Student: The target is a dienelactone hydrolase domain-containing protein from Pucciniales.

Target sequence: MACDDQCLSGVIHQGEALGKFETLNDVKVYSFTPSDAHPHKAILVLPDVFGVELKNVQMITDQLAKKVGVSAYLIDYLNGDPIPEDGMNGGTNFSVPDWFKKHGPEQTRPPLDKAIEALKAKGFTDFAAVGYCFGGKYVFNLAQENGLKVGATSHPSLLENPKDIEKLLKSSHAPILINSCETDGQFPIEFQRVTDEILGDGKYKPGYKRNYYPGASHGFGCRADLDNPSEKKAFNESTDEIISWFKTHLMTSTK

Starting minibinder: MRLEELFEEFKRLHREGKLPAPSDELRQVSLMIGMAVDAKRRNPNVNEEVFARQAREWMEEVKNQ

Structure prediction before any mutation:
Amino acid sequence: MACDDQCLSGVIHQGEALGKFETLNDVKVYSFTPSDAHPHKAILVLPDVFGVELKNVQMITDQLAKKVGVSAYLIDYLNGDPIPEDGMNGGTNFSVPDWFKKHGPEQTRPPLDKAIEALKAKGFTDFAAVGYCFGGKYVFNLAQENGLKVGATSHPSLLENPKDIEKLLKSSHAPILINSCETDGQFPIEFQRVTDEILGDGKYKPGYKRNYYPGASHGFGCRADLDNPSEKKAFNESTDEIISWFKTHLMTSTK
Amino acid sequence: MRLEELFEEFKRLHREGKLPAPSDELRQVSLMIGMAVDAKRRNPNVNEEVFARQAREWMEEVKNQ
């Protein structure tokens, strides 16, 4: 067995994924398109290091697509090489440092850009993106490049305090939502305060909102322990906030 | 060195400016340590020594750049 029950306890949610895998410009994606989907708007879902094969993030992709009313695409920018499910149990010979050396921007952006190119070729003109942990950096990068109509992150990782926030302020036109929590070494309270100081109080004209979920830890947005009430609340409410944010900023001009 | 102690040591070295690596690699080390702490919190039977060794080796690599 690649991983025992305890290494997956509380991180795999109940339910079934409703979408499908397909290939866009040789990039694997998981997608769901509701019957009433807007033909020119899409959500990009940028997973954490565990990639597109985890059911939780597939079900989130389905929910975002259905509730916002657009196609959603969960992008394999990890080149079929996510951190394996048992890679964090300590009982394998998996090297996390070696994994990171193979998943920097030089490896992750080409597939991400190719998938976006394919979507544009299919007629999509307006993109929202949501990123979880590892994926949060790429939401920031896409927003900084003005490739997004709107962005959201939950417990983002790999952001440089304060440089990535200042770059967003200077260059981006995309409204940005950040779902943050109490226990997160990648986006700690001090960085949350710096972010509010730079983007808050109307300083970031495109629009900025940050939510704070006490009692939750890094990963609450897609790997929450749903038997823990604070984690369950953070998971559900942050997902609802992403839906609301995208309805407001992706859909307003076409409804 | 235990994983939590390593995490505190990494934060201290960062505050003191003793981590001369490119800032991207430094953030990756921090993410790895955080992932390992989270894995141990979710499953106390995780063999944290594997991750502490990997993190120590990577931090030494970063410090020697």
């Amino acid at each position: 067995m690649a991983c025992d029950d305890q290494c997956l306890s509380g991180v795999i949610h109940q339910g079934e994924a409703l979408g499908k895998f397909e290939t866009l410009n040789d990039v694997k994606v998981y997608s769901f398109t509701p019957s009433d989907a807007h033909p020119h708007k899409a959500i990009l879902v940028l997973p954490d290091v565990f990639g597109v094969e985890l059911k939780n993030v597939q079900m989130i992709t389905d929910q975002l697509a259905k509730k916002v009313g657009v196609s959603a695409y969960l992008i394999d920018y990890l080149n079929g090489d996510p951190i394996p499910e048992d890679g964090m149990n300590g009982g394998t010979n998996f090297s996390v440092p070696d994994w990171f050396k193979k998943h920097g921007p030089e490896q992750t952006r080409p597939p991400l850009d190719k998938a976006i190119e394919a979507l544009k070729a299919k007629g999509f003109t307006d993109f929202a993106a949501v990123g979880y942990c590892f994926g949060g950096k790429y939401v920031f990068n896409l927003a900084q490049e003005n490739g997004l109509k709107v962005g959201a992150t939950s417990h983002p990782s790999l952001l440089e305090n304060p440089k990535d926030i200042e770059k967003l302020l200077k260059s981006s036109h995309a409204p940005i939502l950040i779902n943050s929590c109490e226990t997160d070494g990648q986006f700690p309270i001090e960085f949350q305060r710096v972010t509010d100081e730079i983007l808050g109080d109307g300083k970031y004209k495109p629009g900025y909102k940050r939510n704070y979920y006490p009692g939750a830890s890094h990963g609450f947005g897609c790997r929450a322990d749903l038997d823990n009430p604070s984690e369950k609340k953070a998971f559900n409410e942050s997902t609802d906030e992403i839906i609301s944010w995208f309805k407001t900023h992706l859909m307003t001009s076409t409804k | 060195m235990r994983l939590e102690e390593l995490f505190e040591e990494f934060k201290r070295l960062h505050r003191e400016g003793k981590l001369p690596a490119p800032s991207d690699e430094l953030r990756q080390v921090s993410l790895m340590i955080g992932m390992a702490v989270d894995a141990k919190r979710r499953n106390p039977n995780v063999n944290e020594e594997v991750f502490a060794r990997q993190a120590r080796e990577w931090m030494e690599e970063v410090k020697n750049q």

Tutor: Every structure and binding outcome here is predicted from modelled complexes rather than measured.

Student: Binder L31, in helix 2, sits against target F100, S157, L158 and Q186, and D38 forms a salt bridge with target R223. Is L31→P/D38→N worth synthesizing for tighter binding?

Tutor: No, predicted binding is far worse, and no reliable complex emerges. Proline probably distorts the helix, while asparagine removes the charge that paired with R223.

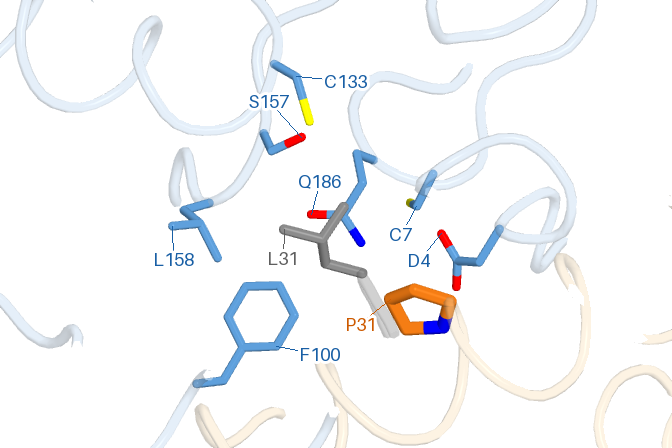
L31→P with target F100, L158 and Q186, showing the old side chain in gray, the new in orange and target residues in blue. Throughout, dashed lines are the polar contacts of just the one model drawn; the text follows the consensus of the predictions, so the two can differ.

Student: Binder V46, in a loop, touches target N89. Does binding survive L31→D/V46→L intact?

Tutor: No, it is predicted to weaken sharply, leaving the binder's placement uncertain. Burying a negative charge beside target F100 and L158 is the likelier cost, though neither mutation is isolated.

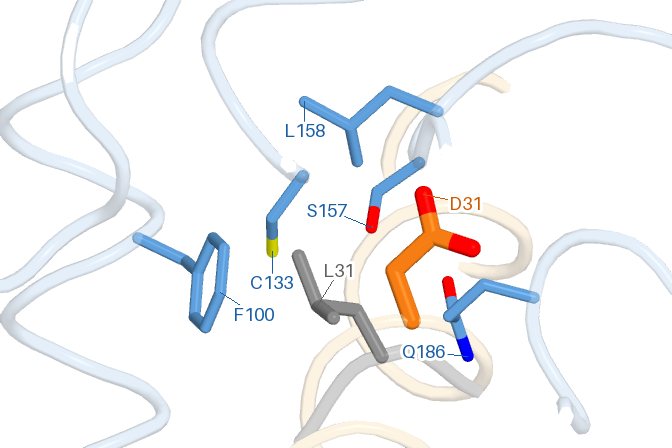
L31→D with target F100, S157, L158 and Q186.

Student: Binder A36 grazes target M88, and E61, in helix 3, pairs with target K101. Would A36→L/E61→A disrupt binding?

Tutor: Yes, modelled binding weakens. L36 rests on M88, but the K101 salt bridge disappears, as does the one from binder D38 to target R223. The extra packing may not repay those losses.

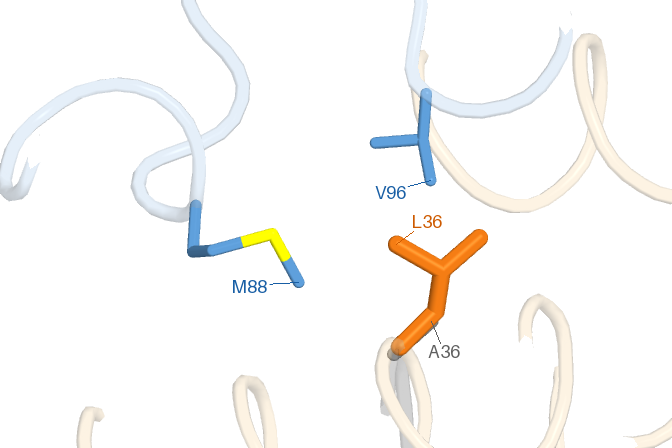
A36→L with target M88 and V96.

Student: Binder R42 hydrogen-bonds to target R223's backbone, despite their like charges. I'm considering ordering R42→W/V46→Y. Is it better or worse than the parent?

Tutor: Worse; predicted binding drops. W42 reaches target V11 and F50, but Y46 only brushes target M88 and N89, and binder D38 loses its salt bridge. The two bulky rings may shift this edge of the interface.

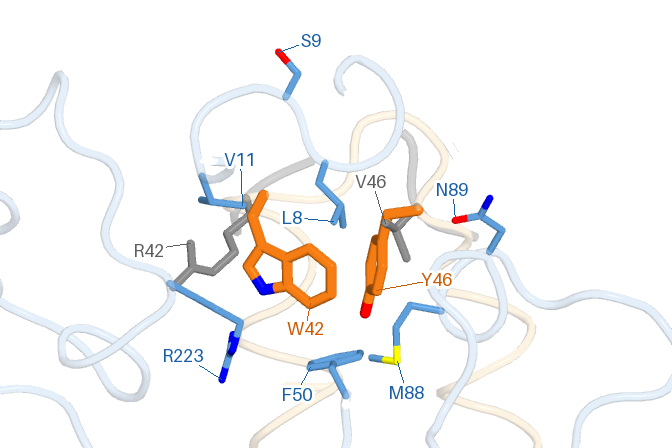
R42→W/V46→Y with target V11, F50, N89 and R223.

Student: Binder A39 lightly touches target M88. Is L31→N/A39→V worth making?

Tutor: No, it is expected to bind far worse. Asparagine offers less nonpolar surface and valine suits helices less than alanine, but without a dependable complex the cause stays open.

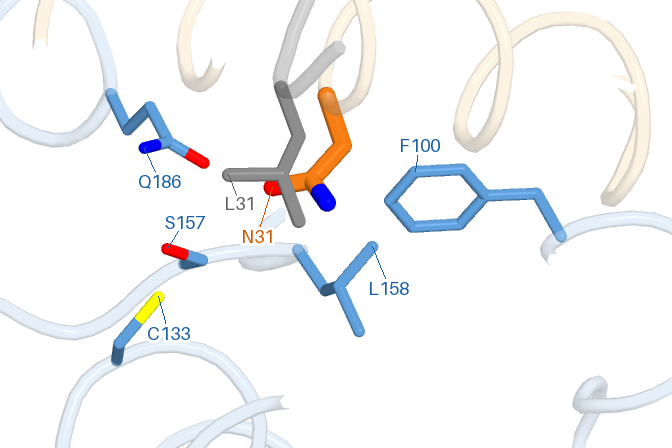
L31→N with target F100, S157, L158 and Q186.

Student: Binder W58, in helix 3, lies against target P97 and F100. Does binding survive R42→Y/W58→M?

Tutor: No, computed binding falls steeply, with no trustworthy arrangement to inspect. Methionine may cover those residues less well than tryptophan's broad ring, though R42→Y could also contribute.

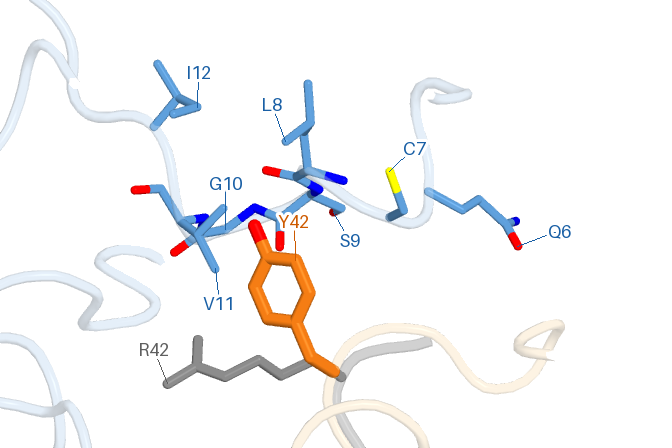
R42→Y, laid onto the parent's pose, with target S9, G10 and V11.

Student: Binder S30 hydrogen-bonds to target Q186. Would S30→N/L31→W disrupt binding?

Tutor: Yes, the prediction is weaker binding. W31 extends to target V49, I83, M88 and V96, while N30 bonds to Q186 through backbone only. Binder M35 loses target F100 and binder F51 loses V96, suggesting that the large ring displaces its neighbours.

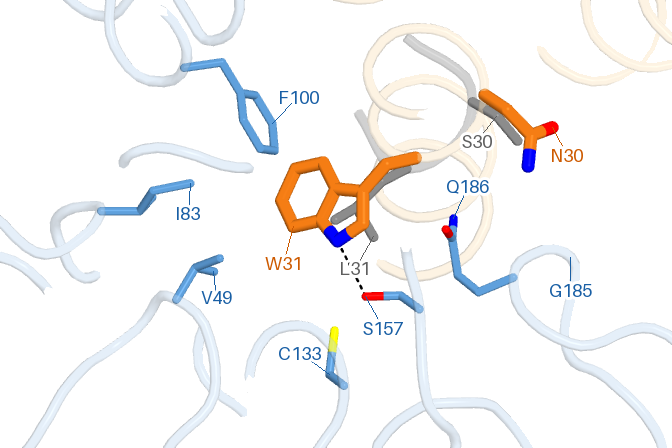
S30→N/L31→W with target V49, I83, F100 and Q186.

Student: Binder Q28 leans on target F100, while loop residue N45 has no lasting target contact. Is Q28→R/N45→K a better or worse order than the parent?

Tutor: Better; predicted binding improves, and this mutant becomes the parent. R28 still meets F100, binder M32 now joins it, and K45 remains free. Fuller coverage of F100 may help, but neither mutation can take sole credit.

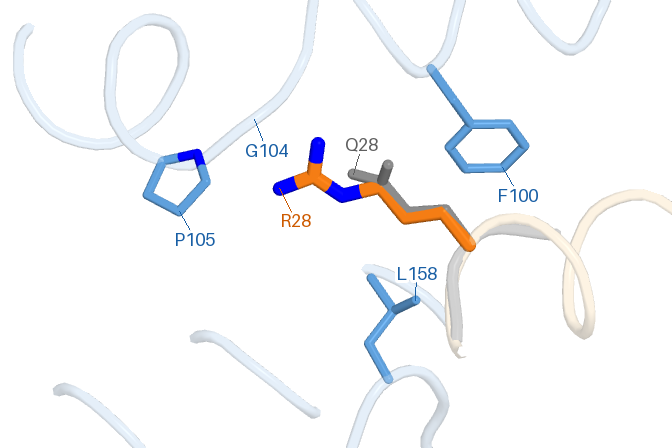
Q28→R with target F100, G104 and P105.

Student: Binder R28 and L31 both touch target F100. Is R28→F/L31→R worth synthesizing?

Tutor: No, modelled binding is far worse, and the binder finds no convincing position. Arginine at 31 probably forces a charge into largely nonpolar surroundings, and replacing R28 may add to the cost.

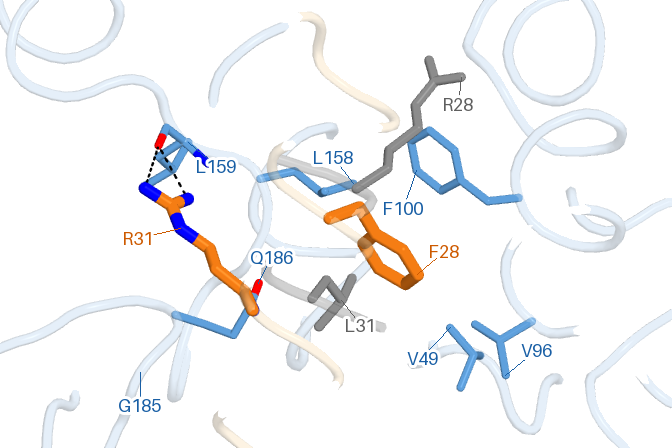
R28→F/L31→R with target F100, L158 and Q186.

Student: Binder M32 covers target V96, P97 and F100, and R42 still bonds to target R223's backbone. Does binding survive M32→F/R42→K?

Tutor: Yes, and it is predicted to improve, so both mutations carry forward. F32 covers the same three residues, while K42 loses the bond and stays near R223's positive charge. Binder Q54 also loses its bonds to the target backbone. A rigid ring may fit the nonpolar patch well enough to compensate, though the mutations' effects aren't separated.

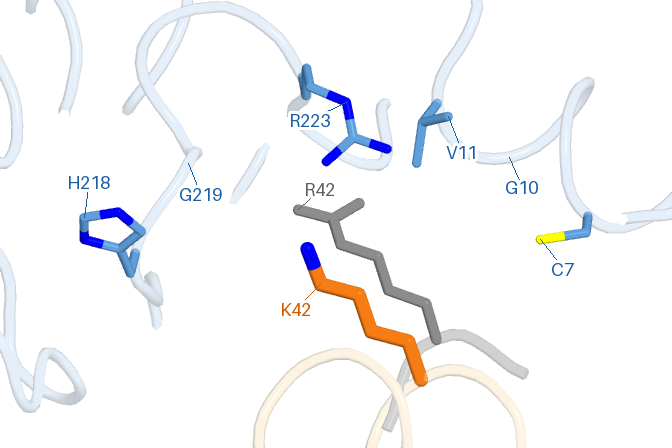
R42→K with target H218, G219 and R223.

Student: Binder R28 now touches target F100 and G104 and bonds to F100's backbone; V29 has no steady target partner. Would R28→Q/V29→F disrupt binding?

Tutor: Yes, severely, according to the prediction. Q28 keeps only the F100 packing, F29 makes no lasting target contact, and binder S23 and W58 lose target E160 and K101, respectively. Losing arginine's reach may matter, or the added ring may disturb the binder's own packing.

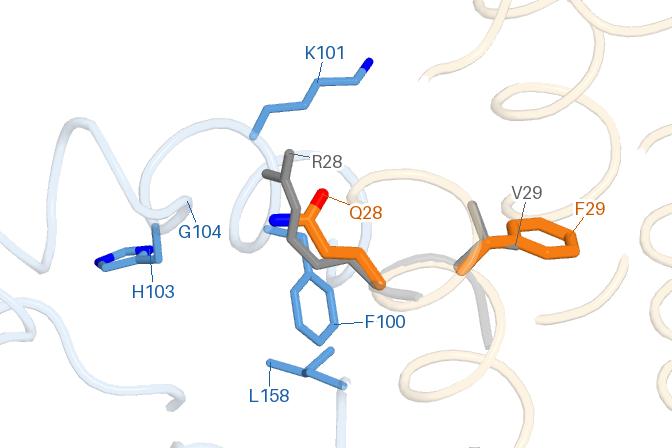
R28→Q/V29→F with target F100, K101 and G104.

Student: Binder S23 hydrogen-bonds to target E160, and G34 just skims target Q186. If I order S23→I/G34→S, should I expect better or worse than the parent?

Tutor: Better; computed binding improves, making this the new parent. I23 rests against E160, and S34 touches target G185 and hydrogen-bonds to Q186. Binder H14, R27 and K42 also gain contacts with target E160, L159 and S217, respectively. Serine plausibly fills a gap with a small polar group, though I23 may share the credit.

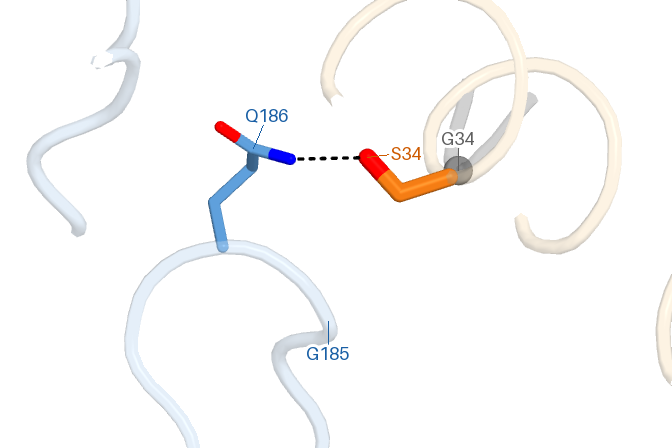
G34→S with target G185 and Q186.

Student: Binder L31 now also reaches target C133, and M35 contacts target V49, M88 and F100. Is L31→N/M35→L worth making for tighter binding?

Tutor: Probably not; predicted binding looks unchanged, so the parent stays. N31 keeps target F100, L158 and Q186, and L35 keeps only F100. New bonds from binder R27 and R28 to the target backbone may compensate. Since asparagine is tolerated here, the earlier L31→N/A39→V result may reflect the valine or that weaker parent.

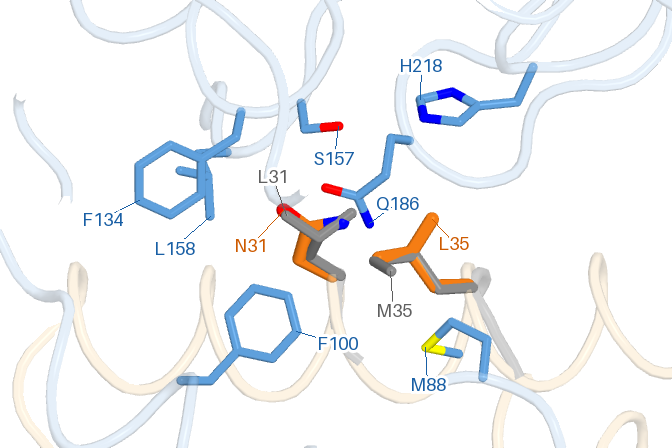
L31→N/M35→L with target M88, F100, L158 and Q186.

Student: Binder Q54, in helix 3, touches target P97. Does binding survive L31→F/Q54→I intact?

Tutor: No, it weakens in the model. I54 keeps P97 and F31 adds target V49, but binder H14 and D24 lose target E160 and P105, respectively. As with tryptophan, a ring at 31 may nudge other contacts apart.

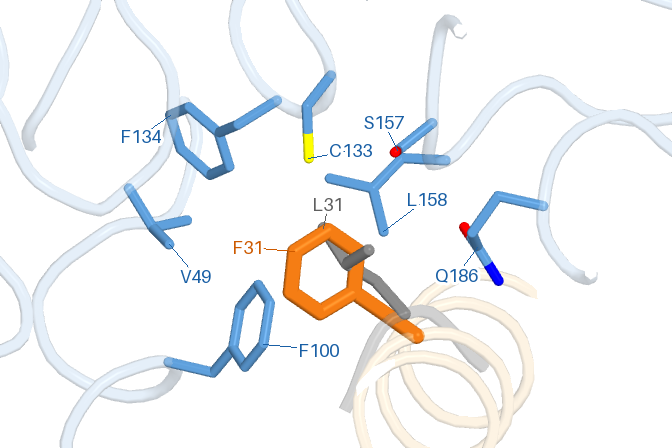
L31→F with target V49, F100, C133 and L158.

Student: Binder S30 has both side-chain and backbone hydrogen bonds with target Q186, and A36 still grazes target M88. Would S30→L/A36→M disrupt binding?

Tutor: Yes, a large loss is predicted. M36 settles on M88, but L30 retains only the backbone bond, and binder F7 and H14 lose target G185 and E160, respectively. Removing serine's hydroxyl is a plausible cause, though extra bulk at 36 may hurt too.

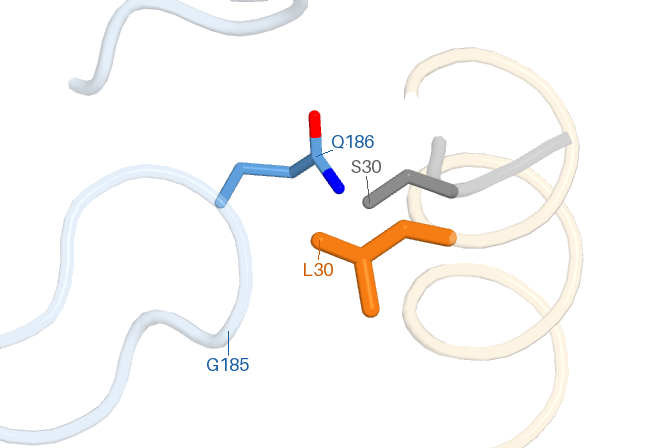
S30→L with target G185 and Q186.

Student: Which design is best overall?

Tutor: The one carrying S23→I/Q28→R/M32→F/G34→S/R42→K/N45→K. It has a confidently modelled interface and is predicted to bind far better than the start.

Its sequence: MRLEELFEEFKRLHREGKLPAPIDELRRVSLFISMAVDAKRKNPKVNEEVFARQAREWMEEVKNQ

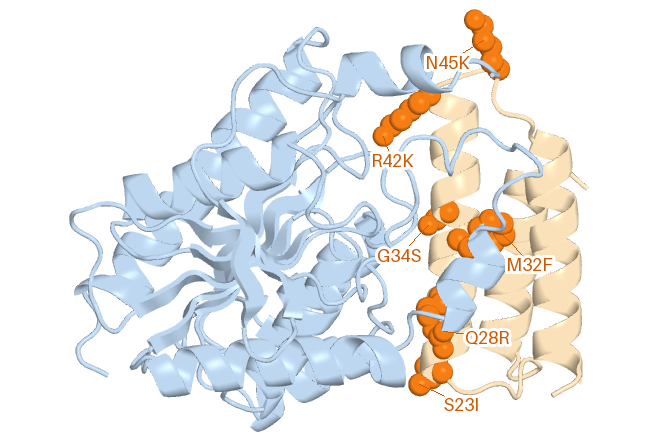
The final complex, with the target pale blue, the binder pale orange and side chains that differ from the start as orange spheres.

Student: What does this target want from a binder?

Tutor: The predictions favor nonpolar cover around target F100, V96, P97 and M88, supplied by binder L31, F32, M35, F51 and W58. Alongside, they favor small hydrogen-bonding serines at binder 30 and 34 for target Q186, and arginine at 28 for F100's backbone. The best design also keeps two salt bridges, binder R27 to target E160 and binder E61 to target K101.

They disfavor proline, charges or aromatic rings at binder 31, and mutants that enlarge 30 or 36, put rings at 29 or 42, or give up W58 or E61. Because the mutations come in pairs, each single-position preference is an inference. Extra contacts from one bulky residue often come with losses elsewhere, so judge the whole interface.